Our target is the pyrimidine/purine nucleoside phosphorylase of Shewanella baltica: MSLLEQVSVSKKANIYFDGKVASRSVFFADGSKQTLGVVQPGEYEFSTSQGEIMEVISGRFEVLLPETTTWQEFNEGTQFELAANVSFKIRNTAIAEYCCSYL

Our starting binder is a nanobody, numbered sequentially along its chain: QLQLVESGGGLVQPGGSLRLSCEASGFSIRDYNMYWYRQAPGKQRELVAFIDDDGGTFYADSVKGRFTISRDNAKNTVYLQMNSLRPEDTAIYYCVTDDPIGNIPREYWGKGTPVTVSS

Folding the sequences together gives this model.
Amino acid sequence: MSLLEQVSVSKKANIYFDGKVASRSVFFADGSKQTLGVVQPGEYEFSTSQGEIMEVISGRFEVLLPETTTWQEFNEGTQFELAANVSFKIRNTAIAEYCCSYL
Amino acid sequence: QLQLVESGGGLVQPGGSLRLSCEASGFSIRDYNMYWYRQAPGKQRELVAFIDDDGGTFYADSVKGRFTISRDNAKNTVYLQMNSLRPEDTAIYYCVTDDPIGNIPREYWGKGTPVTVSS
Repeated sequence: MSLLEQVSVSKKANIYFDGKVASRSVFFADGSKQTLGVVQPGEYEFSTSQGEIMEVISGRFEVLLPETTTWQEFNEGTQFELAANVSFKIRNTAIAEYCCSYL
Repeated sequence: QLQLVESGGGLVQPGGSLRLSCEASGFSIRDYNMYWYRQAPGKQRELVAFIDDDGGTFYADSVKGRFTISRDNAKNTVYLQMNSLRPEDTAIYYCVTDDPIGNIPREYWGKGTPVTVSS
């Protein structure tokens, strides 16, 4: 288990897909941002405005990365990187959690 | 159509002040978090200031005490008052909002307004 220290956390959650995906925005004093997400079982399309590193904190996701045709598995403790202005899909069969860092 | 338009950037001497404005259209800012980001040449984008729908604020340490974010919901506009400007504040400044109700997680970004702090 890891801790984020000395951060500001938005009280209002980001709610997507009728509540099936919820995240909290976390701000660091240096101007960097992360979001901590909880994802109900399902399949979801995400898109990016900034580069992102998505780390799997709990559970497991299958991911269809941009420009690919095969779902890849990412288990707890692994991560994947996304360029700005791309779309990708994730899916999970049980509750899973992520930490997204914005570049 | 959702749109964010920044204005008020320009050239200013060190120690000077600028007031940036961001006018939103296609939605009401009343219910959304609003942000100012900046990007200096060759650097990553960084959050400068944040204001939530209840008026709570956050500032990055590099601007704390010098910059003030505010909102005017009746004018659908967010402001960044920048005082005691330094050469390190030179960047393109962007107005940003989250789409917390949309089905695709994403941020919406304005086109940016350039600020140059130089003698």

Every structure and binding outcome here is a computed prediction, and none comes from an experiment.

We begin with the binder's CDR3 loop. In the E107R variant, the predicted hold on the target is far weaker. The original glutamate forms a salt bridge with target K33 and hydrogen bonds to Q50 and, through its backbone, S49. With arginine, the binder cannot be placed reliably, plausibly because a positive charge now faces the lysine. The starting sequence remains the current lead.

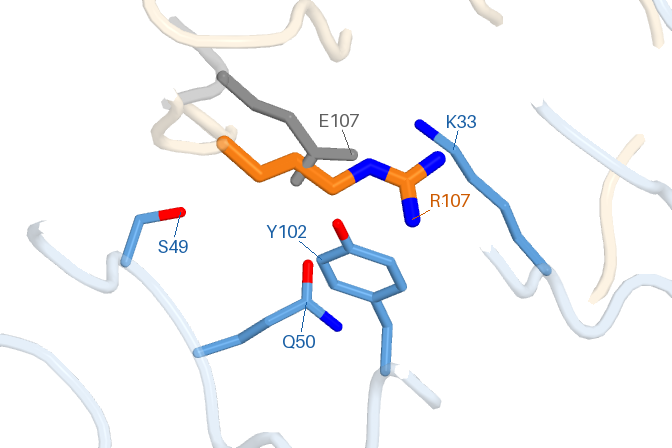
E107R is shown beside target K33, S49, Q50 and Y102, with the old side chain gray, the new one orange and target residues blue. In every panel, a dashed line is a polar contact in that particular model; only those that persist from model to model count as bonds in the text.

If F58L in CDR2 and P105I in CDR3 are introduced together, the computed verdict is a large impairment. Binder F58 normally rests against target S8, F27 and F28, while P105 lies against target Y16, F17 and F46. This design yields no trustworthy complex, and we cannot divide the blame between the swaps. We keep neither.

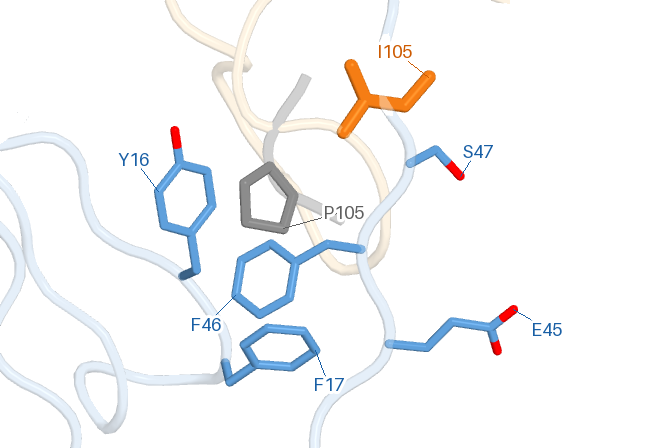
Here is P105I, with target Y16, F17, F46 and S47.

Against the current lead, I104G in CDR3 is predicted to make a better binder. The isoleucine sits against target F46 and S47, whereas glycine only grazes Y16 and F17. Binder N103 and P105 also lose their contact with target F17. Those losses do not explain a gain, though perhaps glycine lets the loop settle more comfortably. We carry I104G forward.

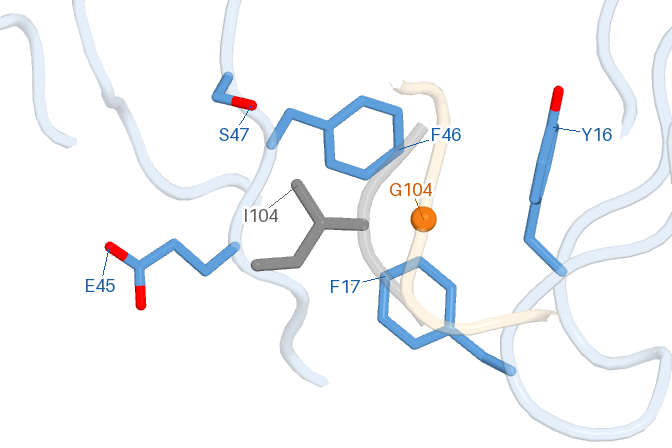
I104G appears among target Y16, F17, F46 and S47.

In the F58M variant, the modelled grip is much weaker. The aromatic ring that meets target S8, F27 and F28 gives way to a flexible chain, and no dependable binding arrangement emerges. Methionine may be a poor shape for this patch despite being hydrophobic. F58 stays.

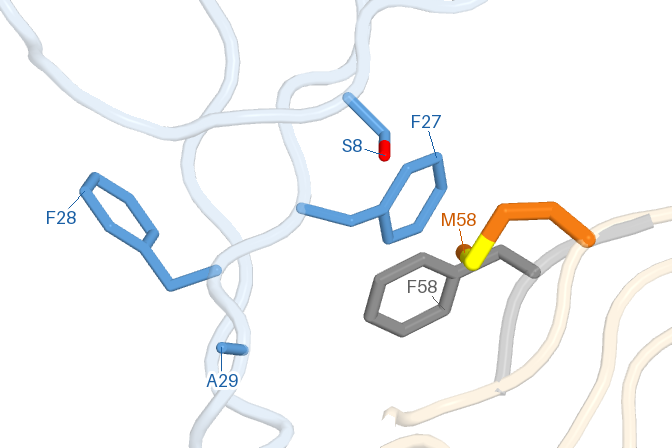
This view shows F58M near target S8, F27, F28 and A29.

If we introduce E107N, binding is expected to suffer badly. Asparagine preserves the backbone hydrogen bond to target S49, but gives up the salt bridge to K33 and the hydrogen bond to Q50. Elsewhere, binder F58 loses touch with target F28. A shorter, neutral side chain seems to lack both the reach and the charge for this site, so we keep glutamate.

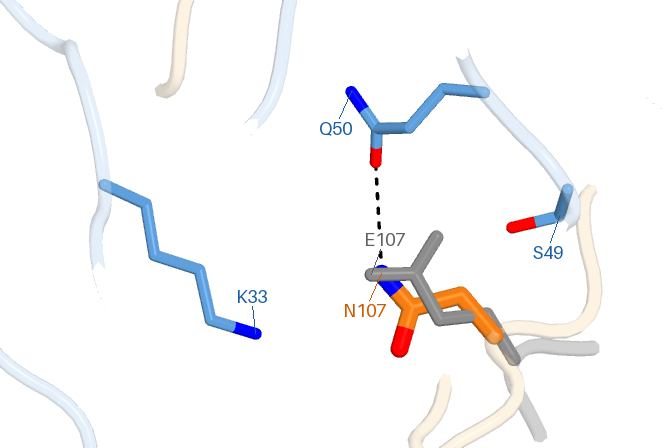
E107N is drawn with target K33, S49 and Q50.

Compared with the current lead, P105R is predicted to improve binding. Proline lies against target Y16 and F46, while arginine only brushes Y16, S47 and S49. The new contacts turn up elsewhere. In CDR1, the backbone of D31 hydrogen bonds to target K12, and N33 bonds to target S10. In CDR3, D99 settles against target Y16. Proline restricts the backbone, so removing it may let the binder seat itself differently. P105R joins I104G in the current lead.

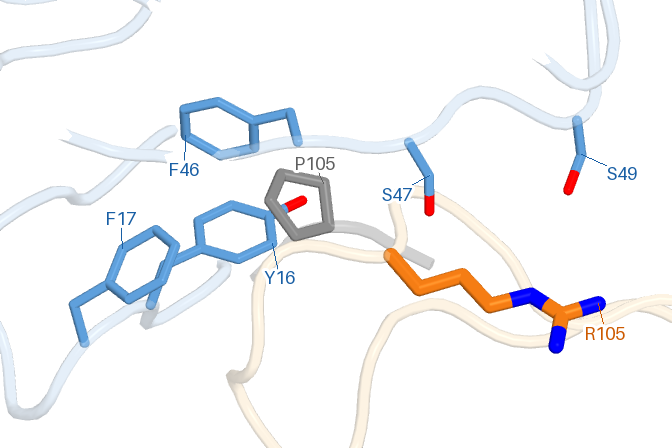
Here we see P105R with target Y16, F17, F46, S47 and S49.

In the E107H variant, the computed hold is far weaker. In the current lead, the glutamate makes its polar contacts with target K33, S49 and Q50, and also leans on Q50 and Y102. Histidine leaves us without a credible complex. It is mostly uncharged at neutral pH and probably cannot stand in as the lysine's partner, so this design is dropped.

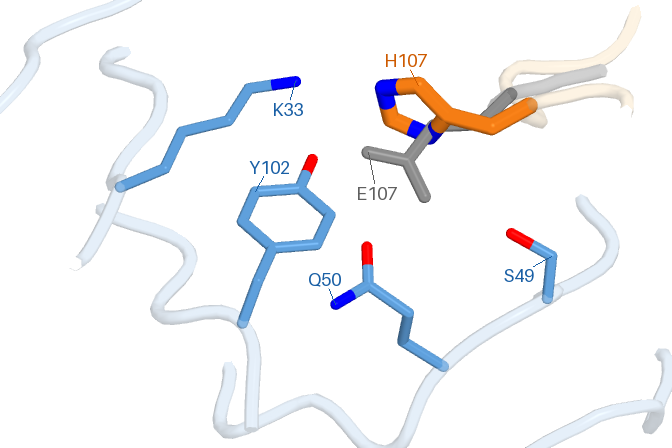
E107H is pictured beside target K33, S49, Q50 and Y102.

If D98M goes into CDR3, the prediction is a severe loss of binding. The aspartate touches target N14 and forms a salt bridge with K33, the same lysine that binder E107 engages. With methionine, the binder's placement becomes uncertain. This suggests that the lysine is best met by acids at both positions, and we retain D98.

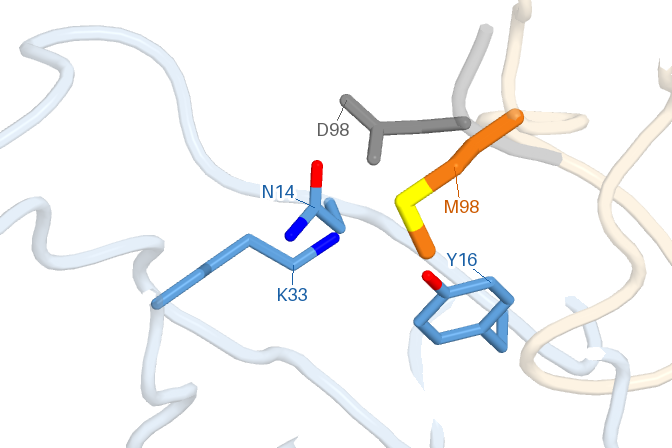
D98M is shown with target N14, Y16 and K33.

Against the current lead, the CDR2 pair F50L and F58I is predicted to give a better binder. Both new side chains still contact target F27, as the phenylalanines do, but position 58 lets go of target S8 and F28. In the framework, L47 loses target F27, and D61 loses its backbone hydrogen bond with target A29. The contacts alone do not account for the improvement. Compact aliphatic groups may fit well around F27, but neither swap is tested alone, so neither gets individual credit. Both go forward.

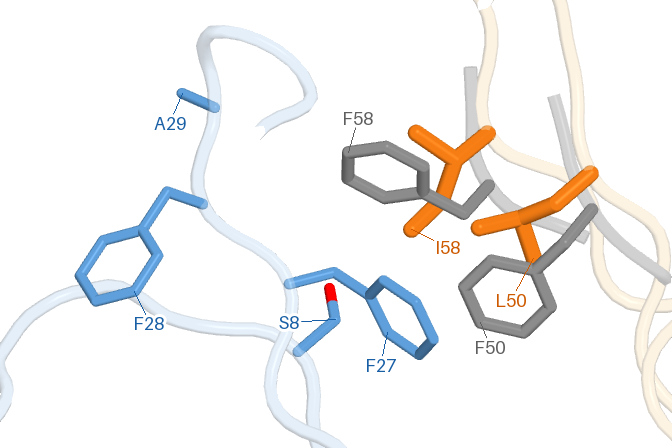
F50L and F58I appear with target S8, F27, F28 and A29.

In the D99I variant, the predicted attachment is much weaker. Aspartate rests on target Y16, while isoleucine finds no lasting partner. Binder P100 gains contact with target I15 and Y16, and framework R45 bonds to the backbone of target S49. However, binder N33 loses its bond to target S10, and binder G102 and R106 lose their backbone pairing with target F17 and S47, respectively. The loop appears to shift, with the new contacts failing to repay the lost ones. We keep D99.

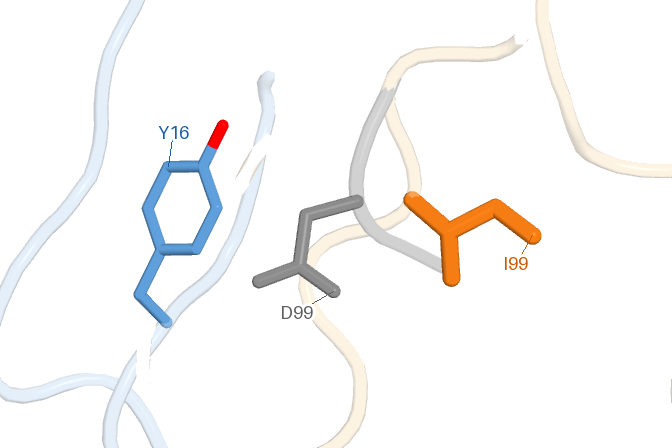
This close-up shows D99I and target Y16.

If E107F is introduced, the modelled result is a large impairment. Phenylalanine keeps the backbone bond to target S49 and lies against K33, but the salt bridge and the contacts with Q50 and Y102 disappear. Although framework W109 gains a hydrogen bond to target S49, binder R106 loses its bonds to target S47 and Y98 and its packing against E52. The ring apparently disturbs its neighbor as well as removing a charge, and the current lead stands.

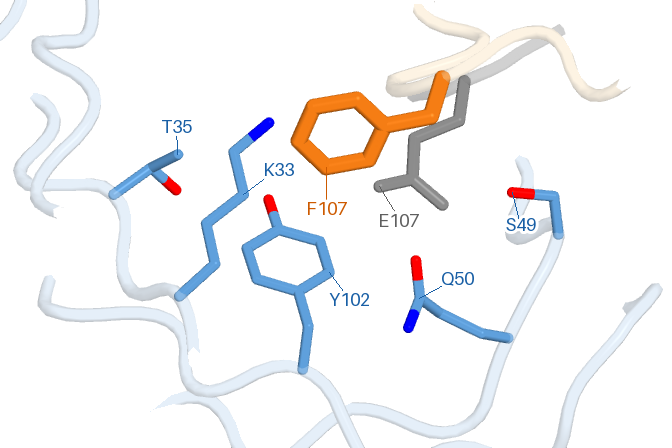
E107F is drawn among target K33, T35, S49, Q50 and Y102.

Relative to the current lead, E107Q is predicted to leave a poorer binder, though the drop is smaller than with the earlier swaps here. Notice how clean this comparison is. Glutamine is about the size of glutamate, and it preserves the hydrogen bonds to target S49 and Q50 and the packing against Q50 and Y102. Only the salt bridge to K33 goes, which argues that the charge itself matters. E107 stays.

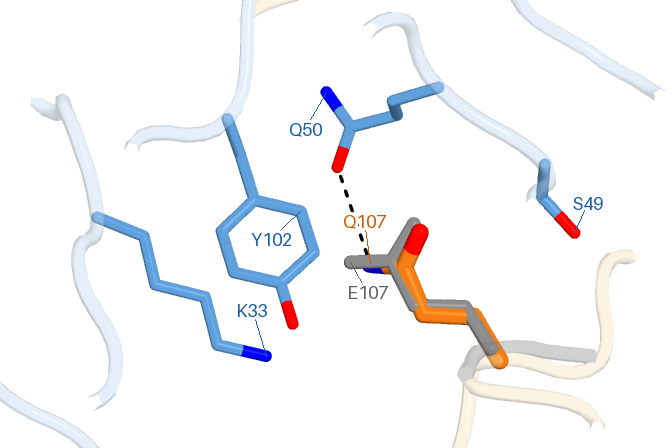
Here is E107Q, alongside target K33, S49, Q50 and Y102.

In the design combining G102M and G104H, the computed hold is far weaker. Both CDR3 positions keep their backbone hydrogen bonds, 102 with target F17 and 104 with target S47. But the binder's arginines trade roles: R105 picks up target Y16, F46 and a salt bridge to E52, while R106 loses its packing against F46 and E52 and its backbone bond to S47. Added bulk may rearrange the loop, though we cannot say which swap is responsible. Both glycines remain.

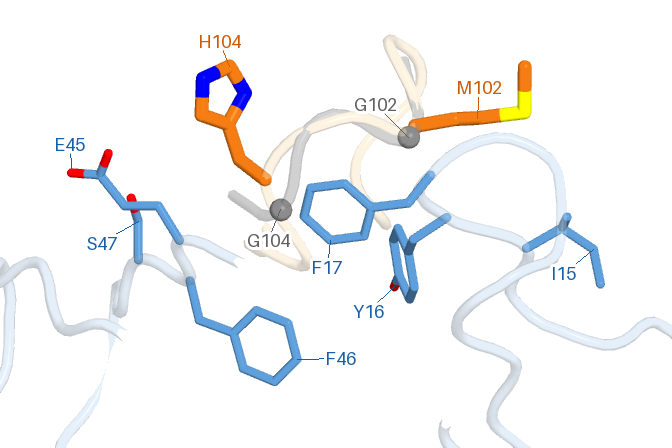
G102M and G104H are shown with target Y16, F17, F46 and S47.

If D99M and G104L come in together, binding is expected to fall sharply. In the current lead, D99 touches target Y16, and G104 pairs with the backbone of target S47. With these larger, hydrophobic side chains, there is no reliable structure to inspect. Crowding is one possibility, but the effects cannot be separated, and we take neither swap.

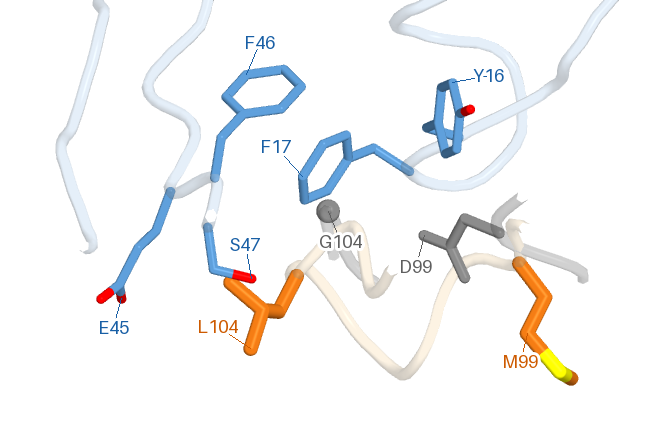
D99M and G104L appear near target Y16, F17, F46 and S47.

Against the current lead, R106I is predicted to make a much poorer binder. This CDR3 arginine lies along target F46 and E52, forms a salt bridge with E52, hydrogen bonds to Y98 and pairs its backbone with S47. The isoleucine design finds no convincing position on the target. A short, branched hydrocarbon presumably cannot replace a long chain with a charged tip, so R106 is retained.

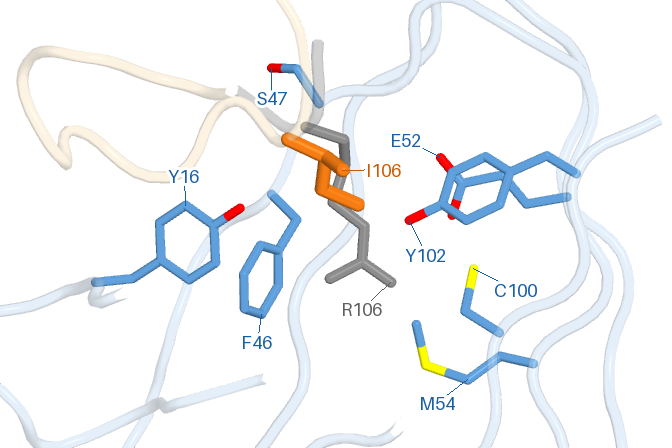
R106I is pictured with target residues including F46, S47, E52 and M54.

In the variant carrying R105Y and E107W, the modelled grip is far weaker. R105 has only glancing contact with target Y16, S47 and S49, whereas E107 engages target K33, S49, Q50 and Y102. With both aromatics present, the bound geometry is unresolved. Losing the acid could be enough, given the single swaps at 107, but tyrosine's effect is unknown. We set this design aside.

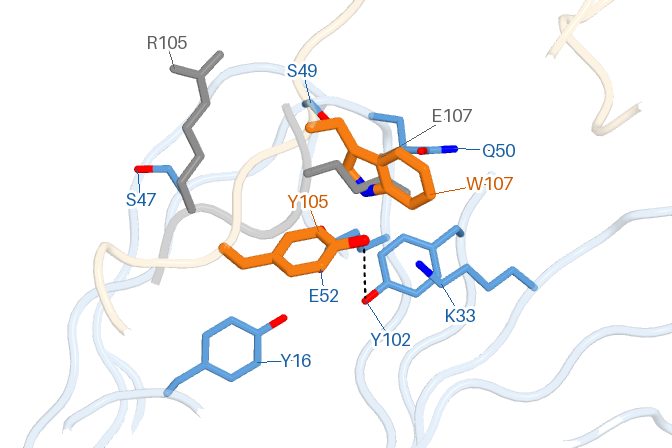
R105Y and E107W are drawn with target Y16, K33, S47, S49, Q50 and Y102.

If G102F is introduced, the computed verdict is a major impairment. Glycine pairs its backbone with target F17, while phenylalanine makes no persistent contact. Binder D99 also leaves target Y16, and R106 loses its backbone bond to target S47 and its packing against E52. The loop may need glycine's small size or flexibility here, and we keep it.

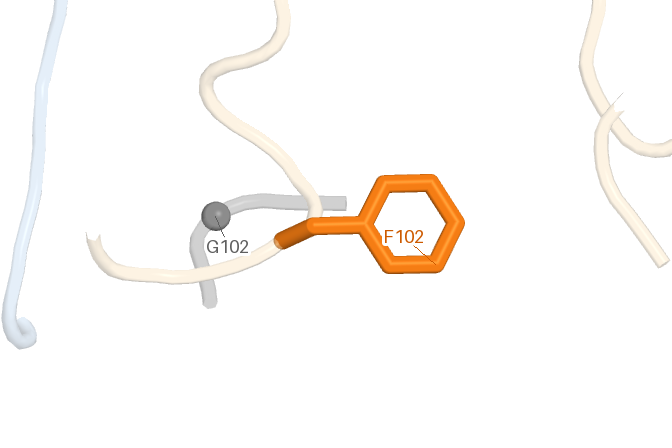
G102F is shown with the old binder laid onto the new pose, and no target residue is near enough to draw.

The best design overall therefore carries F50L, F58I, I104G and P105R. It is predicted to bind far better than the starting nanobody, and its interface is modelled with confidence.

Here is its sequence: QLQLVESGGGLVQPGGSLRLSCEASGFSIRDYNMYWYRQAPGKQRELVALIDDDGGTIYADSVKGRFTISRDNAKNTVYLQMNSLRPEDTAIYYCVTDDPIGNGRREYWGKGTPVTVSS

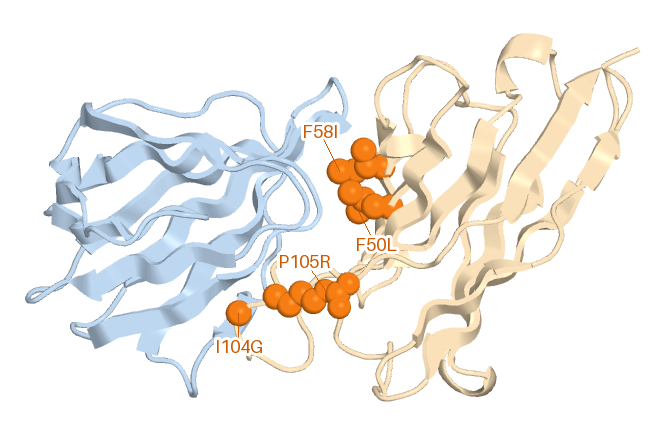
The whole final complex has the target in pale blue and the binder in pale orange, with side chains that differ from the start as orange spheres.

So what does this target want from a binder? The predictions favor a CDR3 with well-placed charges: acids at 98 and 107 for target K33, and arginine at 106 to reach target F46, E52 and Y98. They favor glycines at 102 and 104, where the backbone pairs with target F17 and S47, and aspartate at 99 against target Y16. At 105, arginine fares better than proline, apparently through its effect on contacts elsewhere.

Outside that loop, the favored design surrounds target F27 with Y35 and the aliphatic pair L50 and I58. Binder D31 and D53 offer acids to target K12, N33 bonds to target S10, and framework L47 and W109 rest against target G31 and Q50. Of these positions, only 50 and 58 are tested by swaps.

The predictions argue against replacing the charges at 98, 106 or 107, even by as close a match as glutamine for glutamate. They also disfavor methionine at 58, isoleucine at 99 and bulky side chains in place of the CDR3 glycines. On this surface, matched charges and a loop free to pair its backbone appear to count for more than added hydrophobic bulk.